# Reading a minibinder's interface with a MazG-like protein

The surface this binder covers is mostly helical: a hydrophobic strip of leucine, valine, methionine and isoleucine, with polar and charged residues at both ends. It belongs to a MazG-like family protein from Gammaproteobacteria, and the sequence here may be one domain of that protein.

Target sequence: MGLGDAAKFQFVHKSLEFKHPEKLKKHLLTEALVSTMNEMISQDEKWGSDRELSSFVWNAILVEEVGEVSKAILEKEGLREELVQVAAVALQWIENIDRNNR

The binder has 81 residues and meets this surface with two helices.

Starting binder: DDEDETEEERARRLAYIARLDSQMAKLYPMIQYVLNQRAQLGGSDLSEDEQAEQYDRSTRQILMLLAQYFQLRAERRRAAQ

This is the structural model for those sequences.
Amino acid sequence: MGLGDAAKFQFVHKSLEFKHPEKLKKHLLTEALVSTMNEMISQDEKWGSDRELSSFVWNAILVEEVGEVSKAILEKEGLREELVQVAAVALQWIENIDRNNR
Amino acid sequence: DDEDETEEERARRLAYIARLDSQMAKLYPMIQYVLNQRAQLGGSDLSEDEQAEQYDRSTRQILMLLAQYFQLRAERRRAAQ
Repeated sequence: MGLGDAAKFQFVHKSLEFKHPEKLKKHLLTEALVSTMNEMISQDEKWGSDRELSSFVWNAILVEEVGEVSKAILEKEGLREELVQVAAVALQWIENIDRNNR
Repeated sequence: DDEDETEEERARRLAYIARLDSQMAKLYPMIQYVLNQRAQLGGSDLSEDEQAEQYDRSTRQILMLLAQYFQLRAERRRAAQ
């Protein structure tokens, strides 16, 4: 744990948590959503936007990312990043479903 | 995708997609800017109550911008089909 990282995390939580727990909840949500948006953008750049994949392929991708979550837990490193990737894949799969439900 | 699309219709669709892409490209730095300003509130001269109010305002702005981004993203995909 670096001093700069601990101070940044502590500052954000301390200010909102003490006086405004409901605003802290919204703050944490925006952090997660922005991280997920950034990952979806990165994946669009890498793999192309508007992918048309079967549910079998989407599920295989999702399961692989969940496996990386388990690995991150065991290695005690990268858990947040892997969860962001899981969220991004799930949203892109939902978008594929929604395109096809027209 | 649409085998009966005229050349004029295709040009309009591609122009519309380009406008959507341009709008999404503008939203990304706006979201990053508001996030950065929110993160810096603790080092400002504002009172603790003013900091909390500005945190709330910034958070609502980020949520609105995110909603706009995903709305444009959904529309962009419909136009691309």

All structures and outcomes below are model predictions, not experimental measurements. Each candidate applies one or more swaps to the parent sequence, the best binder up to that point, and is compared with it. Swaps are always in the binder.

## Arg38Gln, Asp49Gln, Tyr69Ile and Gln81Trp

What are these four swaps likely to do to binding?

Result: Likely diminish it.

In the parent sequence, Arg38 hydrogen-bonds to target His27 and Thr30 and forms a salt bridge with target Glu31. Tyr69 rests on target Met37 and Ile41, Gln81 touches target Arg99, and Asp49 has no lasting partner. The candidate cannot be placed reliably. Losing the arginine's charge or the aromatic ring could matter, but no swap is isolated.

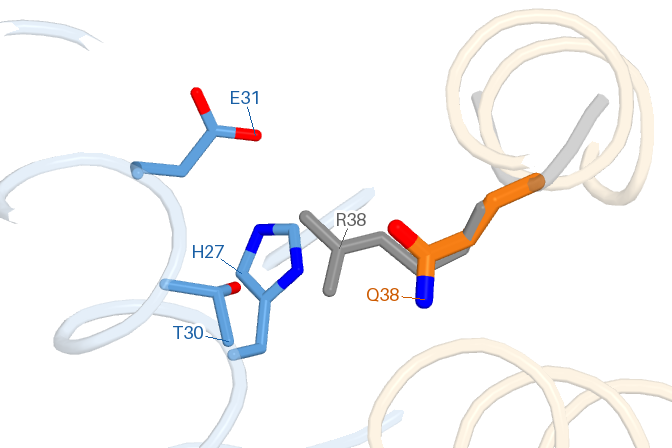
Arg38Gln overlaid on the parent pose near target His27, Thr30 and Glu31, with the old side chain gray, the new one orange and target residues blue. In every panel, a dashed line is a polar contact in that particular model; the text goes by what most predictions agree on, which may be fewer bonds.

## Tyr55Arg

Would the Tyr55Arg variant be a stronger or a weaker candidate?

Result: Weaker, the prediction suggests.

Tyr55, on the second helix, makes no steady contact, and the arginine variant has no dependable pose. The contacts do not explain the decline.

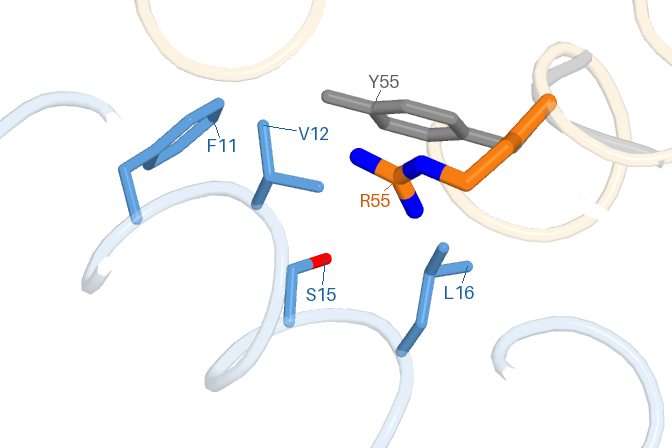
Tyr55Arg overlaid on the parent pose, with target Phe11, Val12, Ser15 and Leu16.

## Glu53Ser, Leu66Lys and Gln81Asp

Suppose we introduce these three swaps. What happens to binding?

Result: Predicted binding decreases.

Leu66 sits against target Leu33, Val34 and Met37, in the heart of the hydrophobic strip. Burying a lysine's charge there would be costly, a plausible reason why no convincing complex emerges. However, Glu53, which has no regular contact, and Gln81, beside target Arg99, change too.

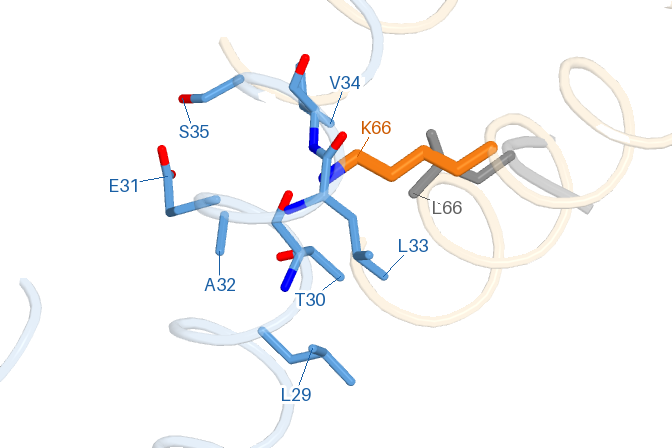
Leu66Lys overlaid on the parent pose, with target Leu29 through Ser35.

## Tyr28Lys, Ala52Glu and Tyr55Arg

Does this trio undermine what the parent sequence already does well?

Result: No, it is predicted to build on it, and becomes the parent sequence.

Tyr28 lies on target Met37 and Ile41; Lys28 keeps Ile41 and hydrogen-bonds to target Asn38. Ala52 only grazes target Lys23, whereas the longer Glu52 reaches target Lys19 and hydrogen-bonds to target His20. An acid suits that lysine-rich end of the site. Arg55 now leans on target His27. Since Tyr55Arg fares worse alone, its effect may depend on its companions.

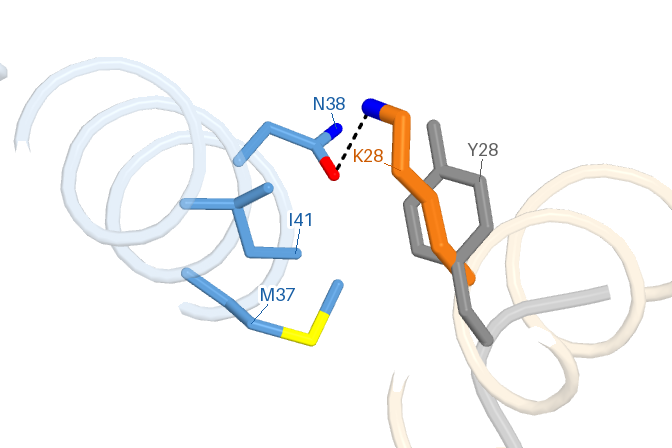
Tyr28Lys beside target Met37, Asn38 and Ile41.

## Arg38Lys

Is Arg38Lys worth making?

Result: Probably not; binding is predicted to fall sharply.

Arg38, on the first helix, bonds to the target's His27 backbone, Thr30 and Glu31. Lysine keeps the positive charge, yet the model finds no settled pose. Charge alone seems insufficient: arginine's broad guanidinium group can serve several partners at once.

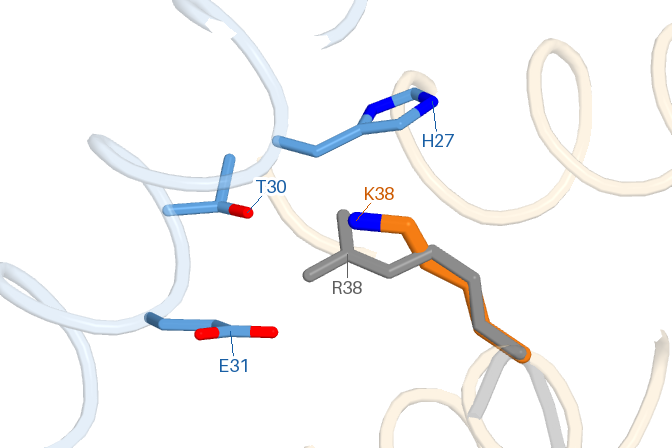
Arg38Lys overlaid on the parent pose, with target His27, Thr30 and Glu31.

## Glu52Thr

What is Glu52Thr likely to do to binding?

Result: Likely diminish it greatly.

Glu52 touches target Lys19 and hydrogen-bonds to target His20. With threonine, the binder's placement becomes uncertain. This short, neutral side chain probably lacks both the reach and the charge that suit the patch.

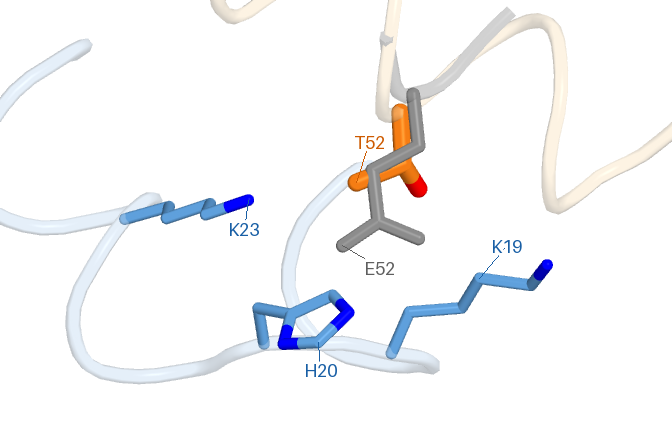
Glu52Thr overlaid on the parent pose, with target Lys19, His20 and Lys23.

## Tyr69Trp

Would Tyr69Trp make a stronger or a weaker candidate?

Result: Stronger, by prediction, and the swap is kept.

Trp69 covers the same target Met37 and Ile41 as tyrosine, and its larger ring plausibly buries more of them. Elsewhere, binder Glu52 gains a hydrogen bond to target His27 and binder Asp56 a salt bridge to target Lys26, while binder Phe70 leaves target Met37.

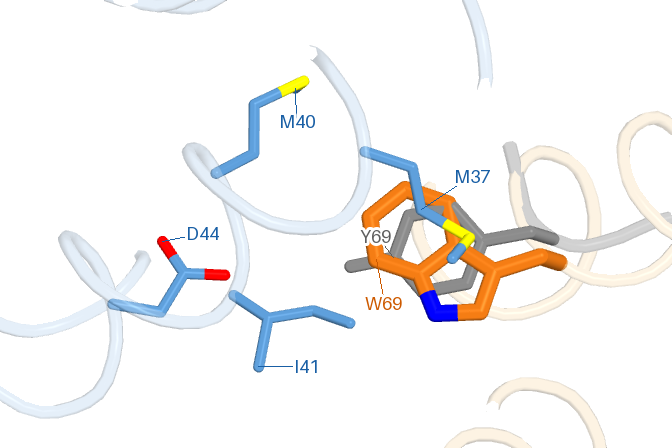
Tyr69Trp with target Met37, Met40, Ile41 and Asp44.

## Ala39His, Ser58Tyr, Arg78Met and Gln81Ala

What happens to binding if we introduce these four together?

Result: Predicted binding increases, and all four carry forward.

Ala39 has no steady partner, but His39 lies against target Glu31 and hydrogen-bonds to it, joining binder Arg38 at that acid. Positions 58 and 78 make no lasting contact before or after, and Ala81 only brushes the target Arg99 that glutamine rested on. The histidine is an appealing explanation, but it is never tested alone.

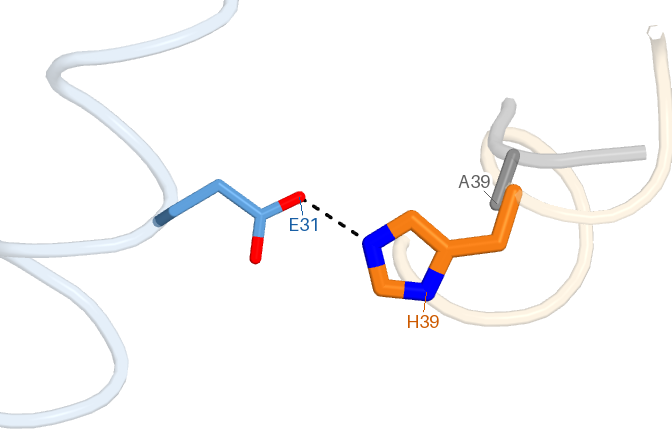
Ala39His beside target Glu31.

## Glu8Ala

Does Glu8Ala undermine the parent sequence?

Result: No, it keeps pace in the prediction, and is not adopted.

Position 8 lies on the first helix, away from the target. Neither side chain makes a steady contact, which fits the unchanged outcome.

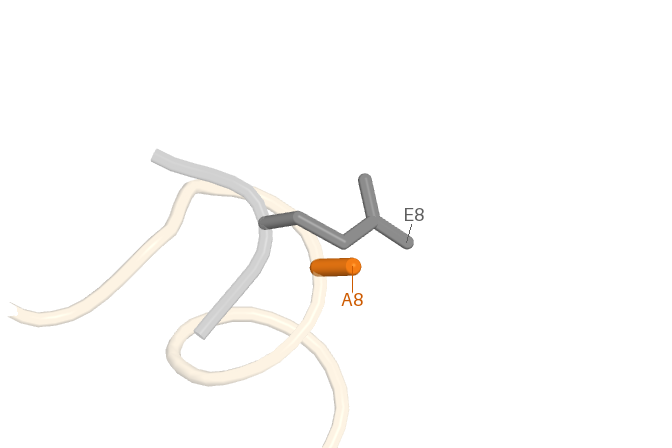
Glu8Ala, with no target residue near enough to draw.

## Thr59Asp

Is Thr59Asp worth trying?

Result: Probably not; a large drop in binding is predicted.

Asp59 keeps threonine's hydrogen bond to target His27 and adds packing against His27 and Thr30. But binder Arg38 loses its hydrogen bond to target Thr30, binder Leu63 leaves that same residue, and binder Asp56 loses its salt bridge to target Lys26. The new acid appears to unsettle its neighbors, so judge a swap by the whole interface.

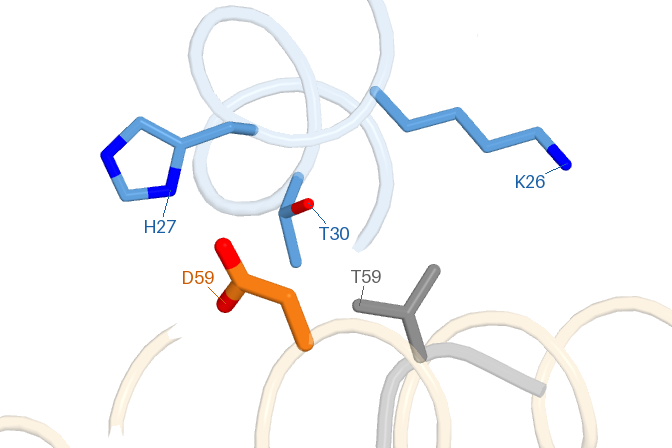
Thr59Asp with target Lys26, His27 and Thr30.

## Trp69His

What is Trp69His likely to do to binding?

Result: Likely diminish it.

His69 still touches target Met37 and Ile41, but its smaller, more polar ring probably covers them less well. Binder Phe70 regains Met37, while binder Leu35 leaves target Val34, Arg38 loses its bond to the target's His27 backbone, and Arg73 stops packing against target Glu95.

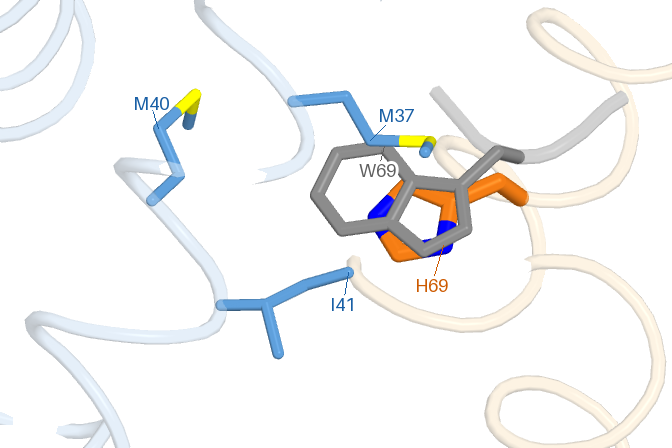
Trp69His with target Met37, Met40 and Ile41.

## Gln32Thr, Arg38Leu and Phe70Tyr

Would these swaps give a stronger or a weaker candidate?

Result: Much weaker, according to the model.

Leu38 touches target His27 but cannot make arginine's hydrogen bonds or salt bridge. Thr32 gives up a faint contact with target Asn38, to which binder Lys28 now bonds. Tyr70 stays on target Met40 and adds a hydrogen bond to the target's Leu33 backbone. Binder Glu52 and Thr59 both lose their bonds to target His27. Removing arginine is the leading suspect, since even lysine substitutes poorly.

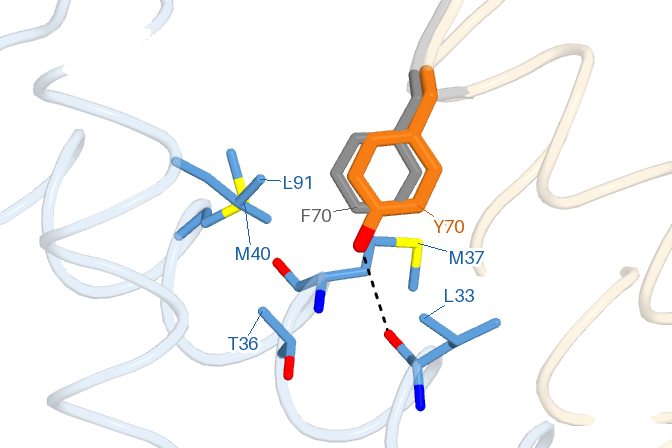
Phe70Tyr, with the old binder overlaid on the new pose, near target Leu33, Thr36, Met37, Met40 and Leu91.

## Leu35Asp, Thr59Gln, Phe70Ser and Arg77His

Say we make these four swaps. What happens to binding?

Result: Predicted binding decreases steeply.

Leu35 and Phe70, which cover target Val34 and Met40, both turn polar. Also replaced are Thr59, bonded to target His27, and Arg77, which pairs with target Glu95 and bonds to the target's Ser49 backbone. No trustworthy pose remains, and any of these changes could contribute.

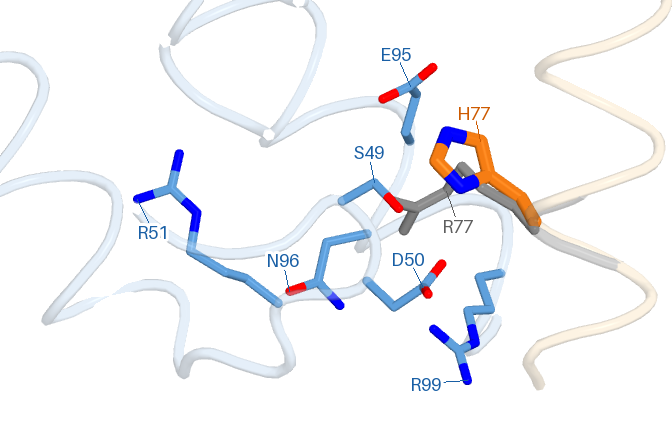
Arg77His overlaid on the parent pose, with target Ser49, Asp50, Arg51, Glu95, Asn96 and Arg99.

## Gln32Ser, Leu35Ile and Phe70Tyr

Do these swaps undermine the parent sequence's fit?

Result: Yes, the prediction has them undermining it badly.

Gln32 skims target Asn38, Leu35 meets target Val34, and Phe70 meets target Met40. The replacements look mild, yet the complex cannot be modelled with confidence. Isoleucine's branching or tyrosine's hydroxyl may fit poorly, but the contacts do not settle it.

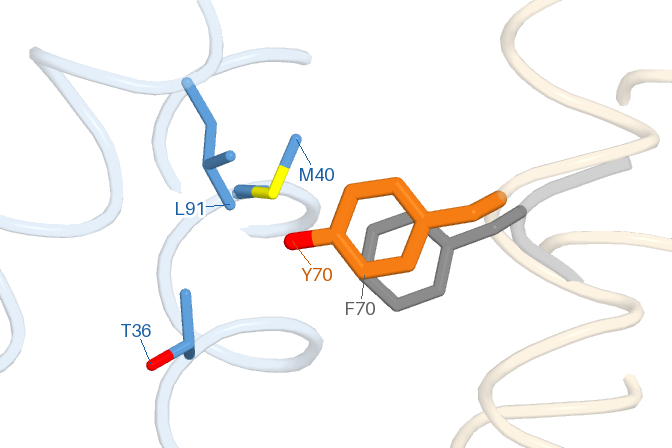
Phe70Tyr overlaid on the parent pose, with target Thr36, Met40 and Leu91.

## Leu63Met, Leu66Ile, Phe70Leu and Arg77Tyr

Is this combination worth making?

Result: Probably not; binding is expected to fall a long way.

Met63 keeps leucine's contact with target Thr30. Ile66 holds target Val34 but loses Leu33 and Met37, and Leu70 no longer reaches target Met40. Tyr77 retains the bond to the target's Ser49 backbone and packs on Ser49, Asp50 and Glu95, but forfeits the salt bridge. Binder Glu52 shifts toward target His20, and both it and binder Thr59 lose their bonds to target His27. The thinner packing suggests that shape matters as well as hydrophobicity.

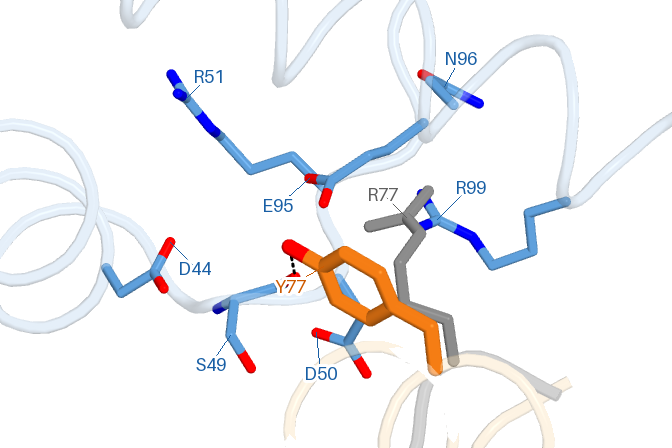
Arg77Tyr with target Asp44, Ser49, Asp50, Arg51, Glu95, Asn96 and Arg99.

## Ile62Tyr

What is Ile62Tyr likely to do to binding?

Result: Likely diminish it severely.

Ile62 nestles against target Thr30, and with tyrosine no clear binding pose is found. The ring may be too bulky for the space.

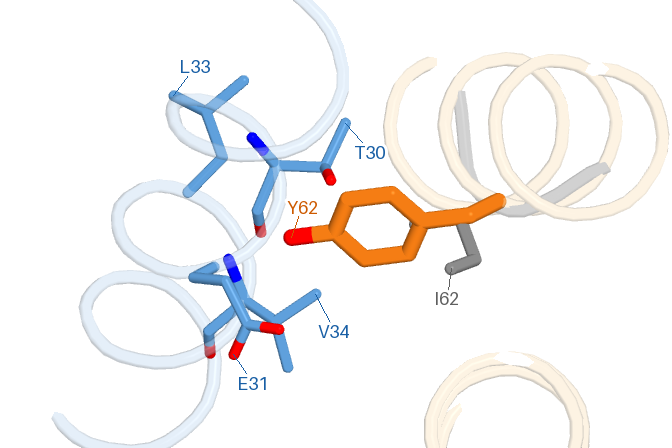
Ile62Tyr overlaid on the parent pose, with target Thr30, Glu31, Leu33 and Val34.

## Ile31Val, Asp49Ser, Glu52Tyr and Arg76Tyr

Would this candidate be stronger or weaker?

Result: Weaker, as modelled.

Val31 keeps isoleucine's contacts with target Val34 and Met37, and position 49 still has no steady partner. Tyr52 lies on target His20, abandoning glutamate's contacts with target Lys23 and His27. Tyr76 hardly reaches target Ser49, losing arginine's hydrogen bond there and its salt bridge to target Asp50. Binder Arg38 and Thr59 lose bonds to target His27, and binder Asp56 its bridge to target Lys26. Polar pairing erodes at both ends, which probably explains the decline.

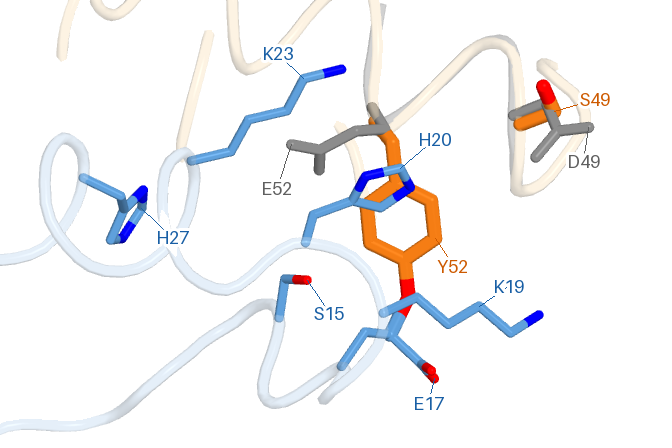
Glu52Tyr and Asp49Ser with target Ser15, Glu17, Lys19, His20, Lys23 and His27.

## Arg73Met

What happens to binding when we introduce Arg73Met?

Result: Predicted binding decreases drastically.

Arg73 packs against target Met40 and Glu95 and forms salt bridges with target Asp44 and Glu95. Methionine offers a long nonpolar chain but no charge, and yields no reliable pose. The two acids evidently favor a positive partner.

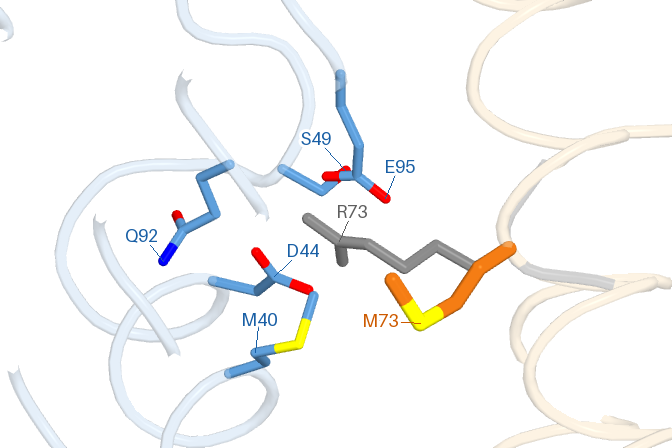
Arg73Met overlaid on the parent pose, with target Met40, Asp44, Ser49, Gln92 and Glu95.

## Leu63Phe, Leu66Ala, Phe70Tyr and Ala81Glu

Does this set undermine what the parent sequence does well?

Result: Yes, it is predicted to undermine it heavily.

Phe63 adds bulk where leucine meets target Thr30, while Ala66 removes most of the side chain covering target Leu33, Val34 and Met37. Positions 70 and 81, by target Met40 and Arg99, also change. The model cannot settle on a pose. Disrupted central packing is plausible, though no single swap can be blamed.

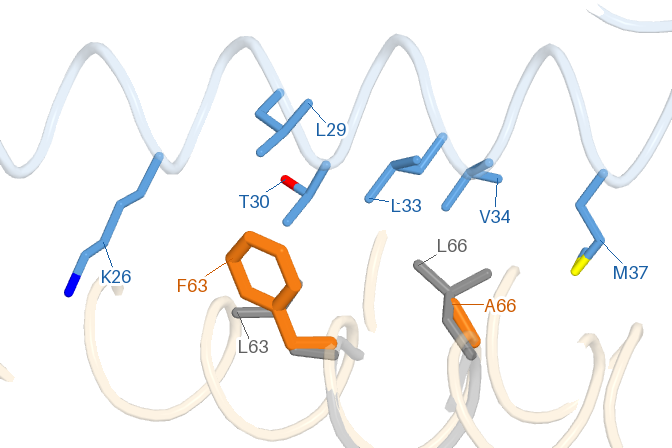
Leu63Phe and Leu66Ala with target Lys26, Leu29, Thr30, Leu33, Val34 and Met37.

## What this target wants from a binder

The best design carries Tyr28Lys, Ala39His, Ala52Glu, Tyr55Arg, Ser58Tyr, Tyr69Trp, Arg78Met and Gln81Ala. It is predicted to bind far better than the starting binder, with a confidently modelled interface.

Final binder: DDEDETEEERARRLAYIARLDSQMAKLKPMIQYVLNQRHQLGGSDLSEDEQEEQRDRYTRQILMLLAQWFQLRAERRMAAA

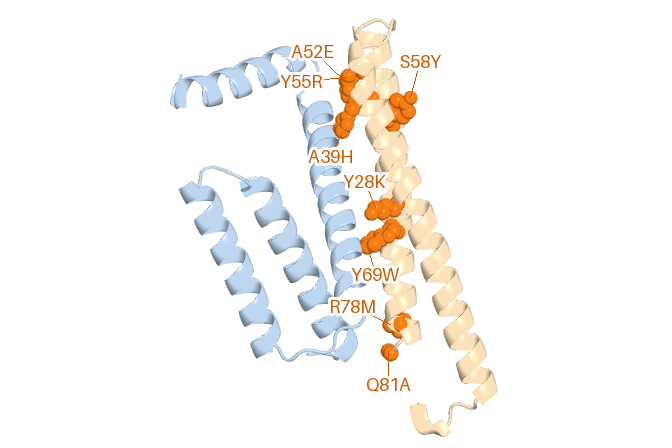
The whole final complex, with the target pale blue, the binder pale orange and side chains that differ from the start as orange spheres.

In the middle, the predictions favor well-fitted hydrophobic side chains. Binder Ile31, Leu35, Ile62, Leu63, Leu66 and Phe70 cover the target from Thr30 to Met40, and a large ring at binder position 69, tryptophan among those tried, suits target Met37 and Ile41.

At one end, they favor binder Arg38 bonding to target His27, Thr30 and Glu31, with binder His39 alongside. Binder Glu48, Glu52 and Asp56 supply acids for target Lys19, Lys23 and Lys26, while the small, neutral binder Thr59 bonds to target His27. At the other end, they favor arginines: binder Arg73 for target Asp44 and Glu95 and, on less direct evidence, binder Arg76 and Arg77 for target Asp50 and Glu95.

The predictions argue against replacing binder Arg38, even with lysine, removing the charge at 52 or 73, or putting an acid at 59 or a bulky ring at 62. Every candidate that alters binder Leu66 or Phe70 also fares worse, though always with other swaps present, so the predictions favor leaving that packing intact.